Target, an ABM domain-containing protein from a Myxococcales bacterium: MSYGRITTVEFNSEQDAEQLKVHYRENAPATFPDAEMMISIQTGPTTAVAVSIYPTKESLDASNEARNALLEGYKASIKSVETIEGEVNLAFAR

Starting minibinder, 83 residues: SDDDPIDPDALADEVERIGDELERRARGTSSPAKRERYRAFALIAFAIARSPRSRATLRRMSQEQLRRFRRAQLKLAAIAMRQ

Backbone model:
Amino acid sequence: MSYGRITTVEFNSEQDAEQLKVHYRENAPATFPDAEMMISIQTGPTTAVAVSIYPTKESLDASNEARNALLEGYKASIKSVETIEGEVNLAFAR
Amino acid sequence: SDDDPIDPDALADEVERIGDELERRARGTSSPAKRERYRAFALIAFAIARSPRSRATLRRMSQEQLRRFRRAQLKLAAIAMRQ
């Protein structure tokens, strides 16, 4: 059963947001190789939403070590993080 | 321009060396905040360099993707080590 995580990040500044945006875009696929799909959306000058889909809840849970390290490394840039998880009902790419 | 071909496994070895340097700095600092930061970035580097699936992901990247990946890794390392 595919399992997803939605992360909403508020940054302290536009520069902070840009810094993590570039890092995530270029490095996240290698950092989180078990993810089936990764989507990162800039929703405002200092806000972003990331969606990641994993084959199982267990594979998503295993990704938490690297994810937590990423959030810790950038904590000086991050104002807030909200995380929700759930089963994936639809993932489609044309 | 960086037209030299990038070997994805050599690139992963570079990422591992970045992780090793960050751990060395974590051991050498008296600042708990810097130590925690160094170790967080080292863990990210090792998540890439020491995972067969992460290395497989790099091997599937185009040369342009590998150049962008490497550039971002070097920028991250510079930021991590100056703070």
């Amino acid at each position: 059963m595919s399992y997803g995580r939605i992360t909403t990040v508020e940054f302290n500044s536009e520069q902070d947001a840009e810094q993590l945006k570039v890092h995530y875009r270029e490095n996240a696929p290698a950092t989180f190789p078990d993810a089936e799909m990764m989507i990162s959306i800039q929703t405002g000058p200092t806000t972003a939403v990331a969606v990641s889909i994993y084959p199982t809840k267990e594979s998503l849970d295993a990704s938490n070590e690297a994810r937590n390290a990423l959030l810790e490394g950038y904590k000086a840039s991050i104002k807030s993080v909200e995380t929700i998880e759930g089963e994936v009902n639809l993932a489609f790419a044309r | 321009s960086d037209d030299d071909p990038i070997d994805p496994d050599a690139l992963a070895d570079e990422v591992e060396r970045i992780g090793d340097e960050l751990e060395r700095r974590a051991r050498g600092t008296s600042s708990p905040a810097k130590r925690e930061r160094y170790r967080a970035f080292a863990l990210i580097a090792f998540a890439i360099a020491r995972s067969p699936r992460s290395r497989a992901t790099l091997r599937r990247m185009s040369q342009e993707q590998l150049r962008r990946f490497r550039r971002a890794q070097l920028k991250l390392a510079a930021i991590a080590m100056r703070q």

The site is mostly helical. Binder helix 2 lies along target Glu65 to Lys75 and also reaches Ala30 and Thr31. Helix 3 meets target Pro29, Ala30 and the loop residues Pro33 and Asp34, while helix 4 faces Gln19, His23, Glu26, Asn27 and Tyr74. All structures and binding effects here are computed estimates, untested by experiment. Each mutant is built on the baseline, the best design so far.

## Mutant 1

Swapping in Glu36→Leu + Ala47→Val + Phe69→Leu is predicted to leave a much weaker binder. Glu36 had a salt bridge to target Lys75, Phe69 rested on target Asn27 and Ala30, and Ala47 hardly reached the target. The mutant cannot be placed reliably, so the cause is unresolved.

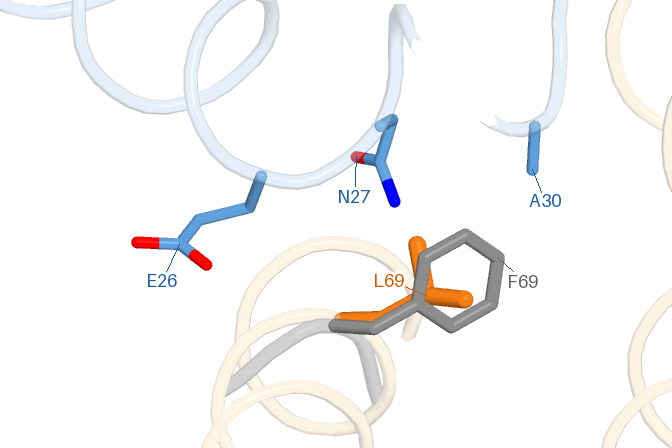
Phe69→Leu, overlaid on the baseline pose near target Glu26, Asn27 and Ala30, with the old side chain gray, the new one orange and target residues blue. In every panel, a dashed line is a polar contact in that particular model; some don't hold up in repeat predictions, and the text doesn't count them.

## Mutant 2

With Leu43→Ile + Ile48→Val + Ser54→Gly, binding is expected to increase greatly. In helix 2, Ile43 keeps the contact with target Glu65 and Ala69, and the smaller Val48 still covers target Ala30 and Thr31. Gly54 gives up a hydrogen bond to the target's Ala30 backbone. These contacts do not explain the gain. All three mutations enter the baseline.

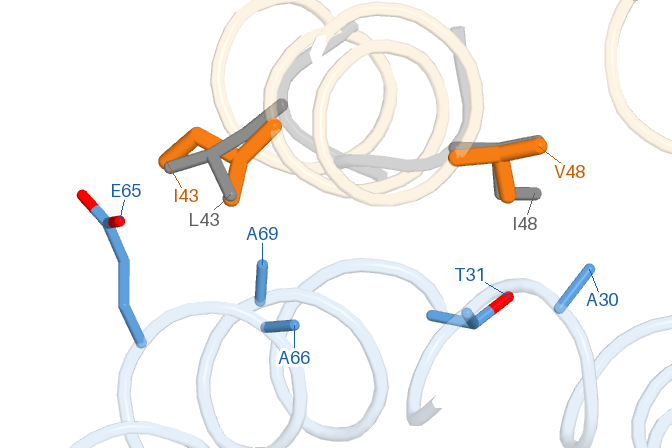
Leu43→Ile and Ile48→Val with target Ala30, Thr31, Glu65 and Ala69.

## Mutant 3

Phe41→Tyr + Ile43→Lys + Gly54→Leu falls far below the baseline in predicted binding. No dependable pose emerges. Added polarity over target Gly73, Tyr74 and Ala69 could be responsible, as could leucine's bulk where glycine skimmed target Ala30 and Pro33.

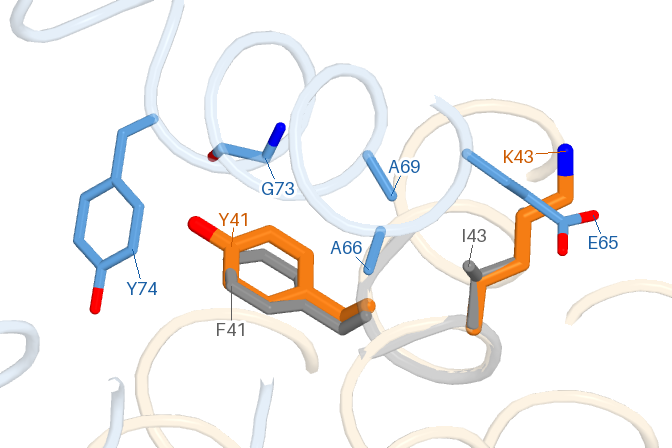
Phe41→Tyr and Ile43→Lys, overlaid on the baseline pose near target Glu65, Ala69, Gly73 and Tyr74.

## Mutant 4

Introducing Leu76→Glu gives a stronger binder in the model. Leucine in helix 4 simply leaned on target His23. Glutamate keeps that contact and hydrogen-bonds to target His23 and Tyr74, suggesting that these polar rings favor an acceptor. Binder Glu36 loses its salt bridge to target Lys75, but the mutant still becomes the baseline.

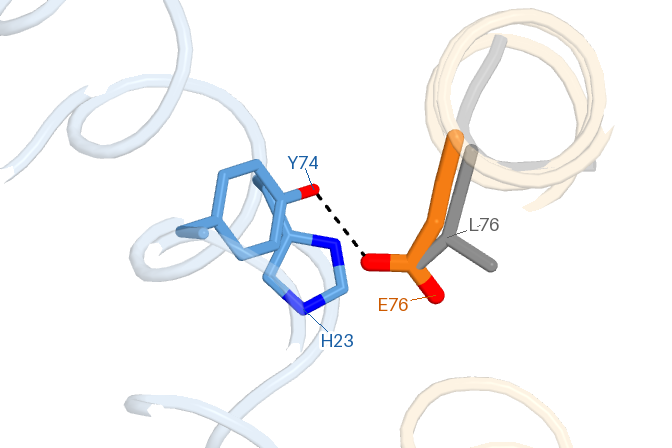
Leu76→Glu with target His23 and Tyr74.

## Mutant 5

For Ile43→Ser + Leu58→His + Arg68→Met, binding is expected to drop sharply. The mutations replace hydrophobic side chains over target Ala69 and Ala30 and remove the charge paired with target Glu26. Any of these could matter, and the modeled pose is too uncertain to tell.

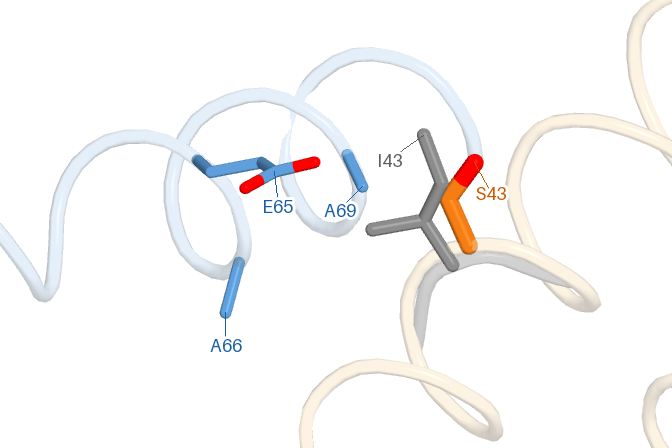
Ile43→Ser with target Glu65, Ala66 and Ala69.

## Mutant 6

Phe41→Tyr + Ser51→Glu + Ile79→Phe is predicted to underperform the baseline badly. Tyr41 stays on target Gly73 and Tyr74 and adds a hydrogen bond to the Gly73 backbone. Phe79 still meets target Gln19, while Glu51, in a binder loop, loses only a faint touch on target Pro33. The contacts leave the decline unexplained.

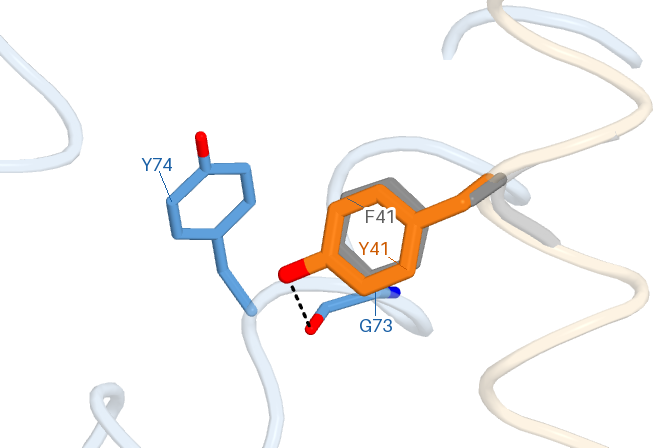
Phe41→Tyr with target Gly73 and Tyr74.

## Mutant 7

Swapping in Asp20→Arg + Glu36→Arg + Ile44→Leu should strengthen binding, according to the model. Arg36 replaces a like charge near target Glu72 with a salt bridge, though it now sits close to target Lys75. Leu44 extends the hydrophobic contact from target Ala69 and Leu70 to Ala66. Binder position 20 stays off the interface. Charge pairing and fuller packing may both help, and all three mutations are kept.

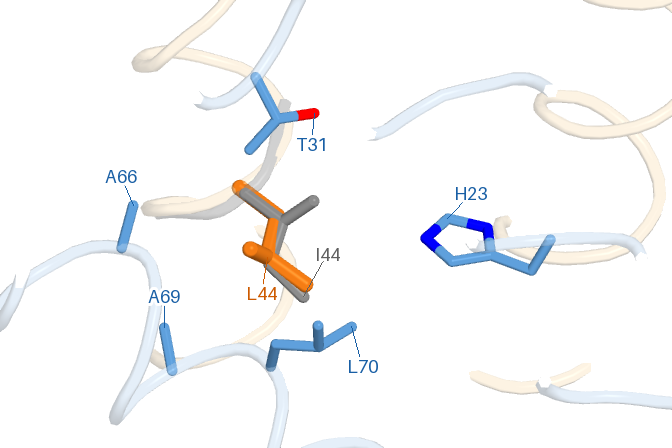
Ile44→Leu with target Ala66, Ala69 and Leu70.

## Mutant 8

With Ile43→Met + Arg53→His + Glu76→Arg, expected binding decreases steeply. Met43 keeps the same partners, but His53 loses the salt bridge to target Asp34 and the hydrogen bond to the target's Pro33 backbone. Arg76 no longer hydrogen-bonds to target His23 or Tyr74. These polar losses are a plausible cause.

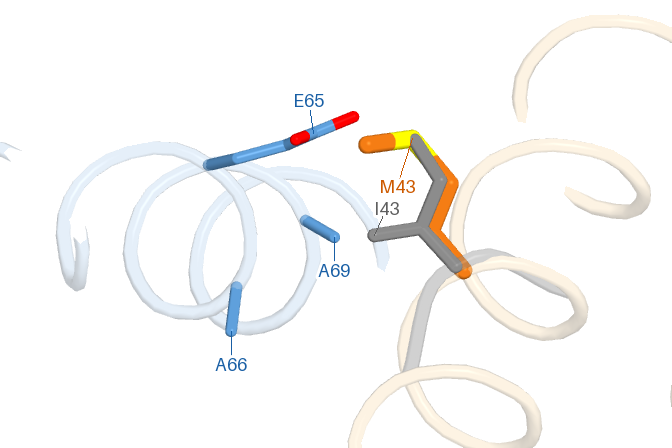
Ile43→Met with target Glu65, Ala66 and Ala69.

## Mutant 9

Ala40→Gly + Ile43→Leu + Ala47→Val trails the baseline by a wide predicted margin. Gly40 loses most of alanine's contact with target Ala69 and Glu72 and may loosen helix 2. Leu43 keeps its partners. Val47 reaches target Thr31, but binder Val48 and Leu58 lose target Thr31 and Ala30, respectively, suggesting a shifted fit.

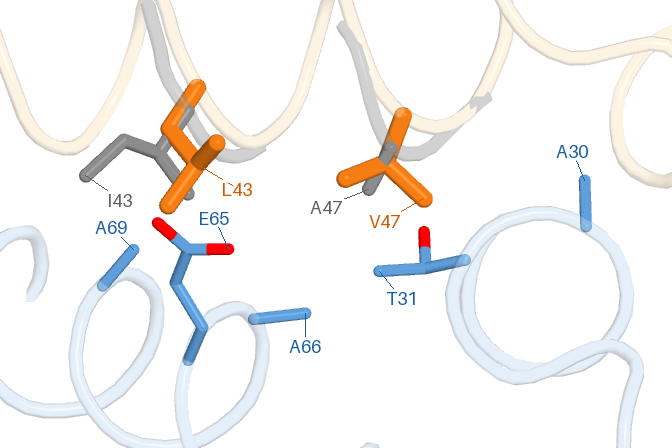
Ile43→Leu and Ala47→Val with target Ala30, Thr31, Glu65 and Ala69.

## Mutant 10

Substituting Ile79→Leu leaves an about equally good binder in the prediction. This helix 4 side chain trades target Gln19 for Tyr74, apparently an even exchange. The baseline retains Ile79.

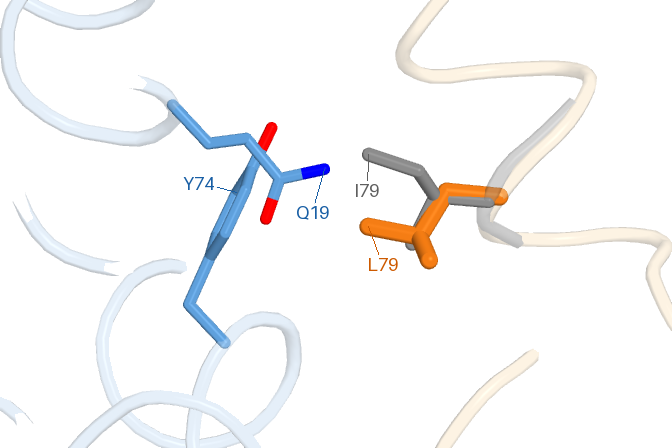
Ile79→Leu with target Gln19 and Tyr74.

## Mutant 11

For Phe41→Trp + Val48→Asn + Ile79→Gln, binding is expected to fall a long way. Trp41 adds target His23 to its contacts. Asn48 replaces nonpolar contact on target Ala30 and Thr31 with hydrogen bonds to Thr31, and Gln79 lets go of target Gln19. The new bonds may not repay the cost of stripping water from an amide.

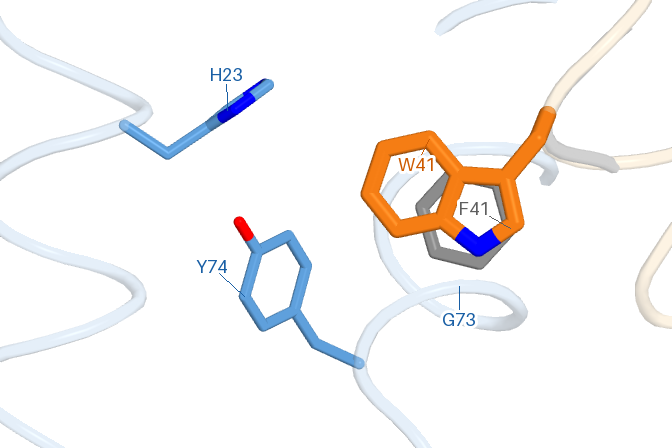
Phe41→Trp with target His23, Gly73 and Tyr74.

## Mutant 12

Arg53→Phe performs far worse than the baseline in modeled binding. The ring still touches target Pro33 but can neither donate a hydrogen bond to its backbone nor pair with target Asp34. Binder Leu44, Val48 and Leu58 also lose contacts. As the only mutation, it suggests that arginine's grip on this loop steadies the wider interface.

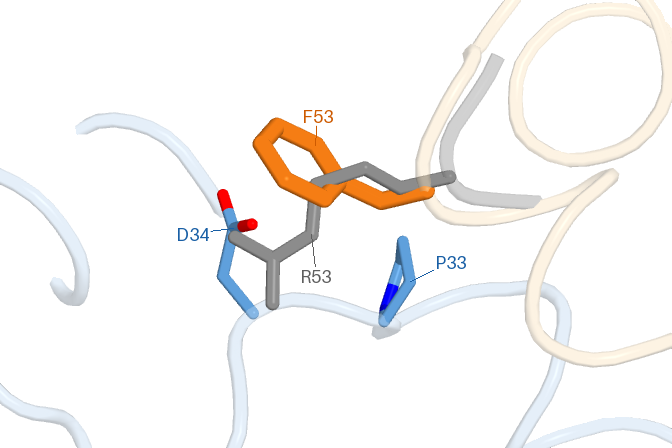
Arg53→Phe with target Pro33 and Asp34.

## Mutant 13

Swapping in Ala47→Leu + Arg68→Ser + Ala72→Gln is predicted to weaken the binder greatly. Ser68 offers target Glu26 a hydrogen bond in place of a salt bridge, and Gln72 stays against that glutamate. Leu47 reaches target Ala66 while binder Ile43, Leu44 and Val48 each lose contact area. Crowding along helix 2 and the missing charge are both possible causes.

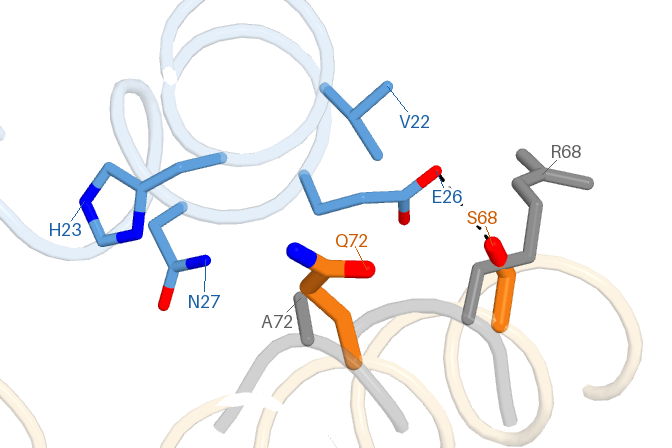
Arg68→Ser and Ala72→Gln with target His23, Glu26 and Asn27.

## Mutant 14

With Phe41→Arg + Gly54→Asn + Ile79→Ala, binding is expected to decline heavily. A charge replaces the ring on target Gly73 and Tyr74, bulk is added near target Ala30, and the side chain facing target Gln19 shrinks. The model finds no trustworthy pose from which to separate these effects.

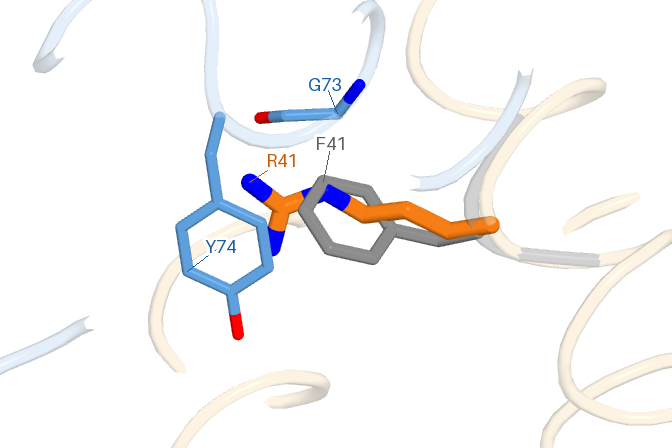
Phe41→Arg, overlaid on the baseline pose near target Gly73 and Tyr74.

## Mutant 15

Phe41→Tyr + Ile43→Gln + Glu76→His lags far behind the baseline in predicted binding. Tyr41 hydrogen-bonds to the target's Gly73 backbone but leaves Tyr74, and Gln43 loses target Glu65. His76 bonds to target Tyr74 but no longer to His23. Binder Leu44, Gln73 and Ile79 also lose interactions, so the damage may be distributed.

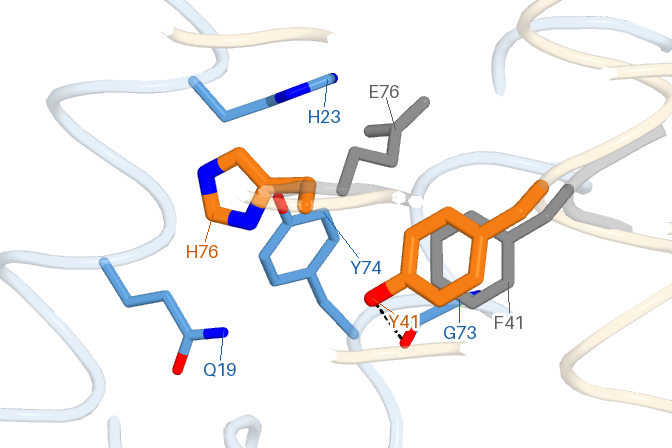
Phe41→Tyr and Glu76→His with target Gln19, His23, Gly73 and Tyr74.

## Mutant 16

Putting in Glu76→Gln gives a binder predicted to be about as strong. Glutamine keeps the hydrogen bond to target Tyr74, while target His23 now bonds to the backbone of binder Ala72. Hydrogen bonding therefore seems to matter more here than negative charge. Glu76 stays in the baseline.

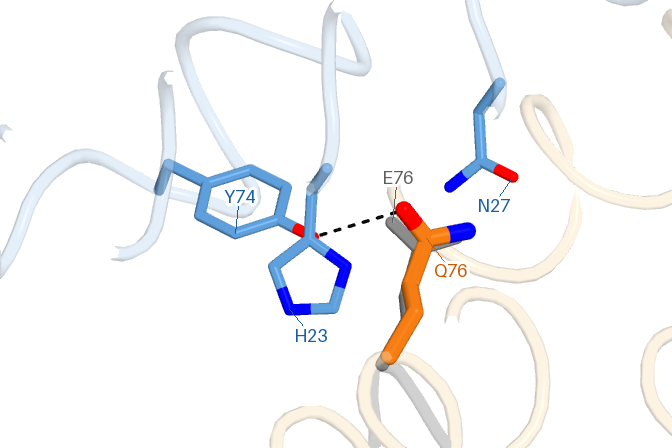
Glu76→Gln with target His23, Asn27 and Tyr74.

## Mutant 17

For Phe41→His + Ile43→Lys + Ala47→Ile, binding is expected to decrease greatly. His41 adds a hydrogen bond to the target's Gly73 backbone, Lys43 forms a salt bridge with target Glu65, and Ile47 reaches target Thr31 and Ala66. Binder Leu44 loses Ala66, but the contacts alone hardly account for so large a drop.

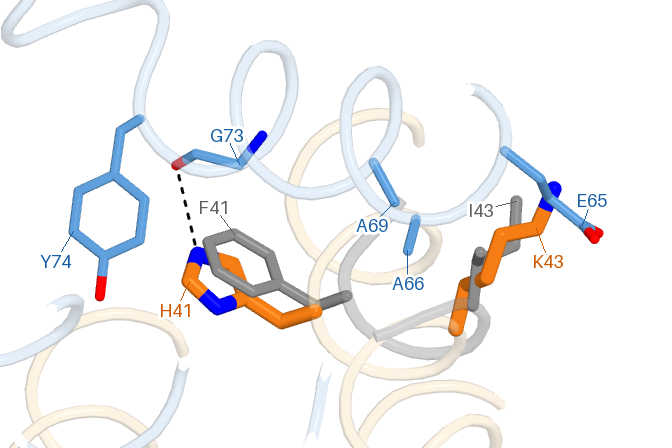
Phe41→His and Ile43→Lys with target Glu65, Ala69, Gly73 and Tyr74.

## What the target wants

The best design is mutant 7: SDDDPIDPDALADEVERIGRELERRARGTSSPAKRRRYRAFAILAFAVARSPRGRATLRRMSQEQLRRFRRAQLKEAAIAMRQ

It carries Asp20→Arg + Glu36→Arg + Leu43→Ile + Ile44→Leu + Ile48→Val + Ser54→Gly + Leu76→Glu. Its interface is modeled with confidence, and it is predicted to bind far better than the starting design.

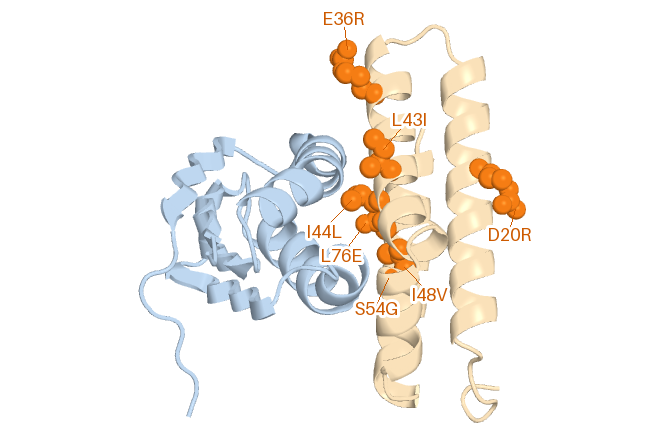
The final complex, with the target pale blue, the binder pale orange and side chains that differ from the start as orange spheres.

The predictions favor a hydrophobic helix 2 face: Ala40, Ile43 and Leu44 around target Ala69, Phe41 on target Gly73 and Tyr74, and Val48 joining Leu58 at target Ala30. Around it, they favor binder arginines facing the target's acids: Arg53 at Asp34, Arg68 at Glu26 and Arg36 at Glu72. Binder position 76 suits Glu or Gln, which hydrogen-bond to target Tyr74, and position 79 accepts Ile or Leu.

The clearest thing to avoid is losing Arg53's salt bridge and backbone hydrogen bond. The predictions also discourage replacing Phe41, putting polar residues at binder positions 43 or 48, enlarging Ala47 or Gly54, and removing Arg68's charge, although these changes appear only in combinations. Extra hydrogen bonds or salt bridges along the hydrophobic face do not by themselves mean stronger predicted binding.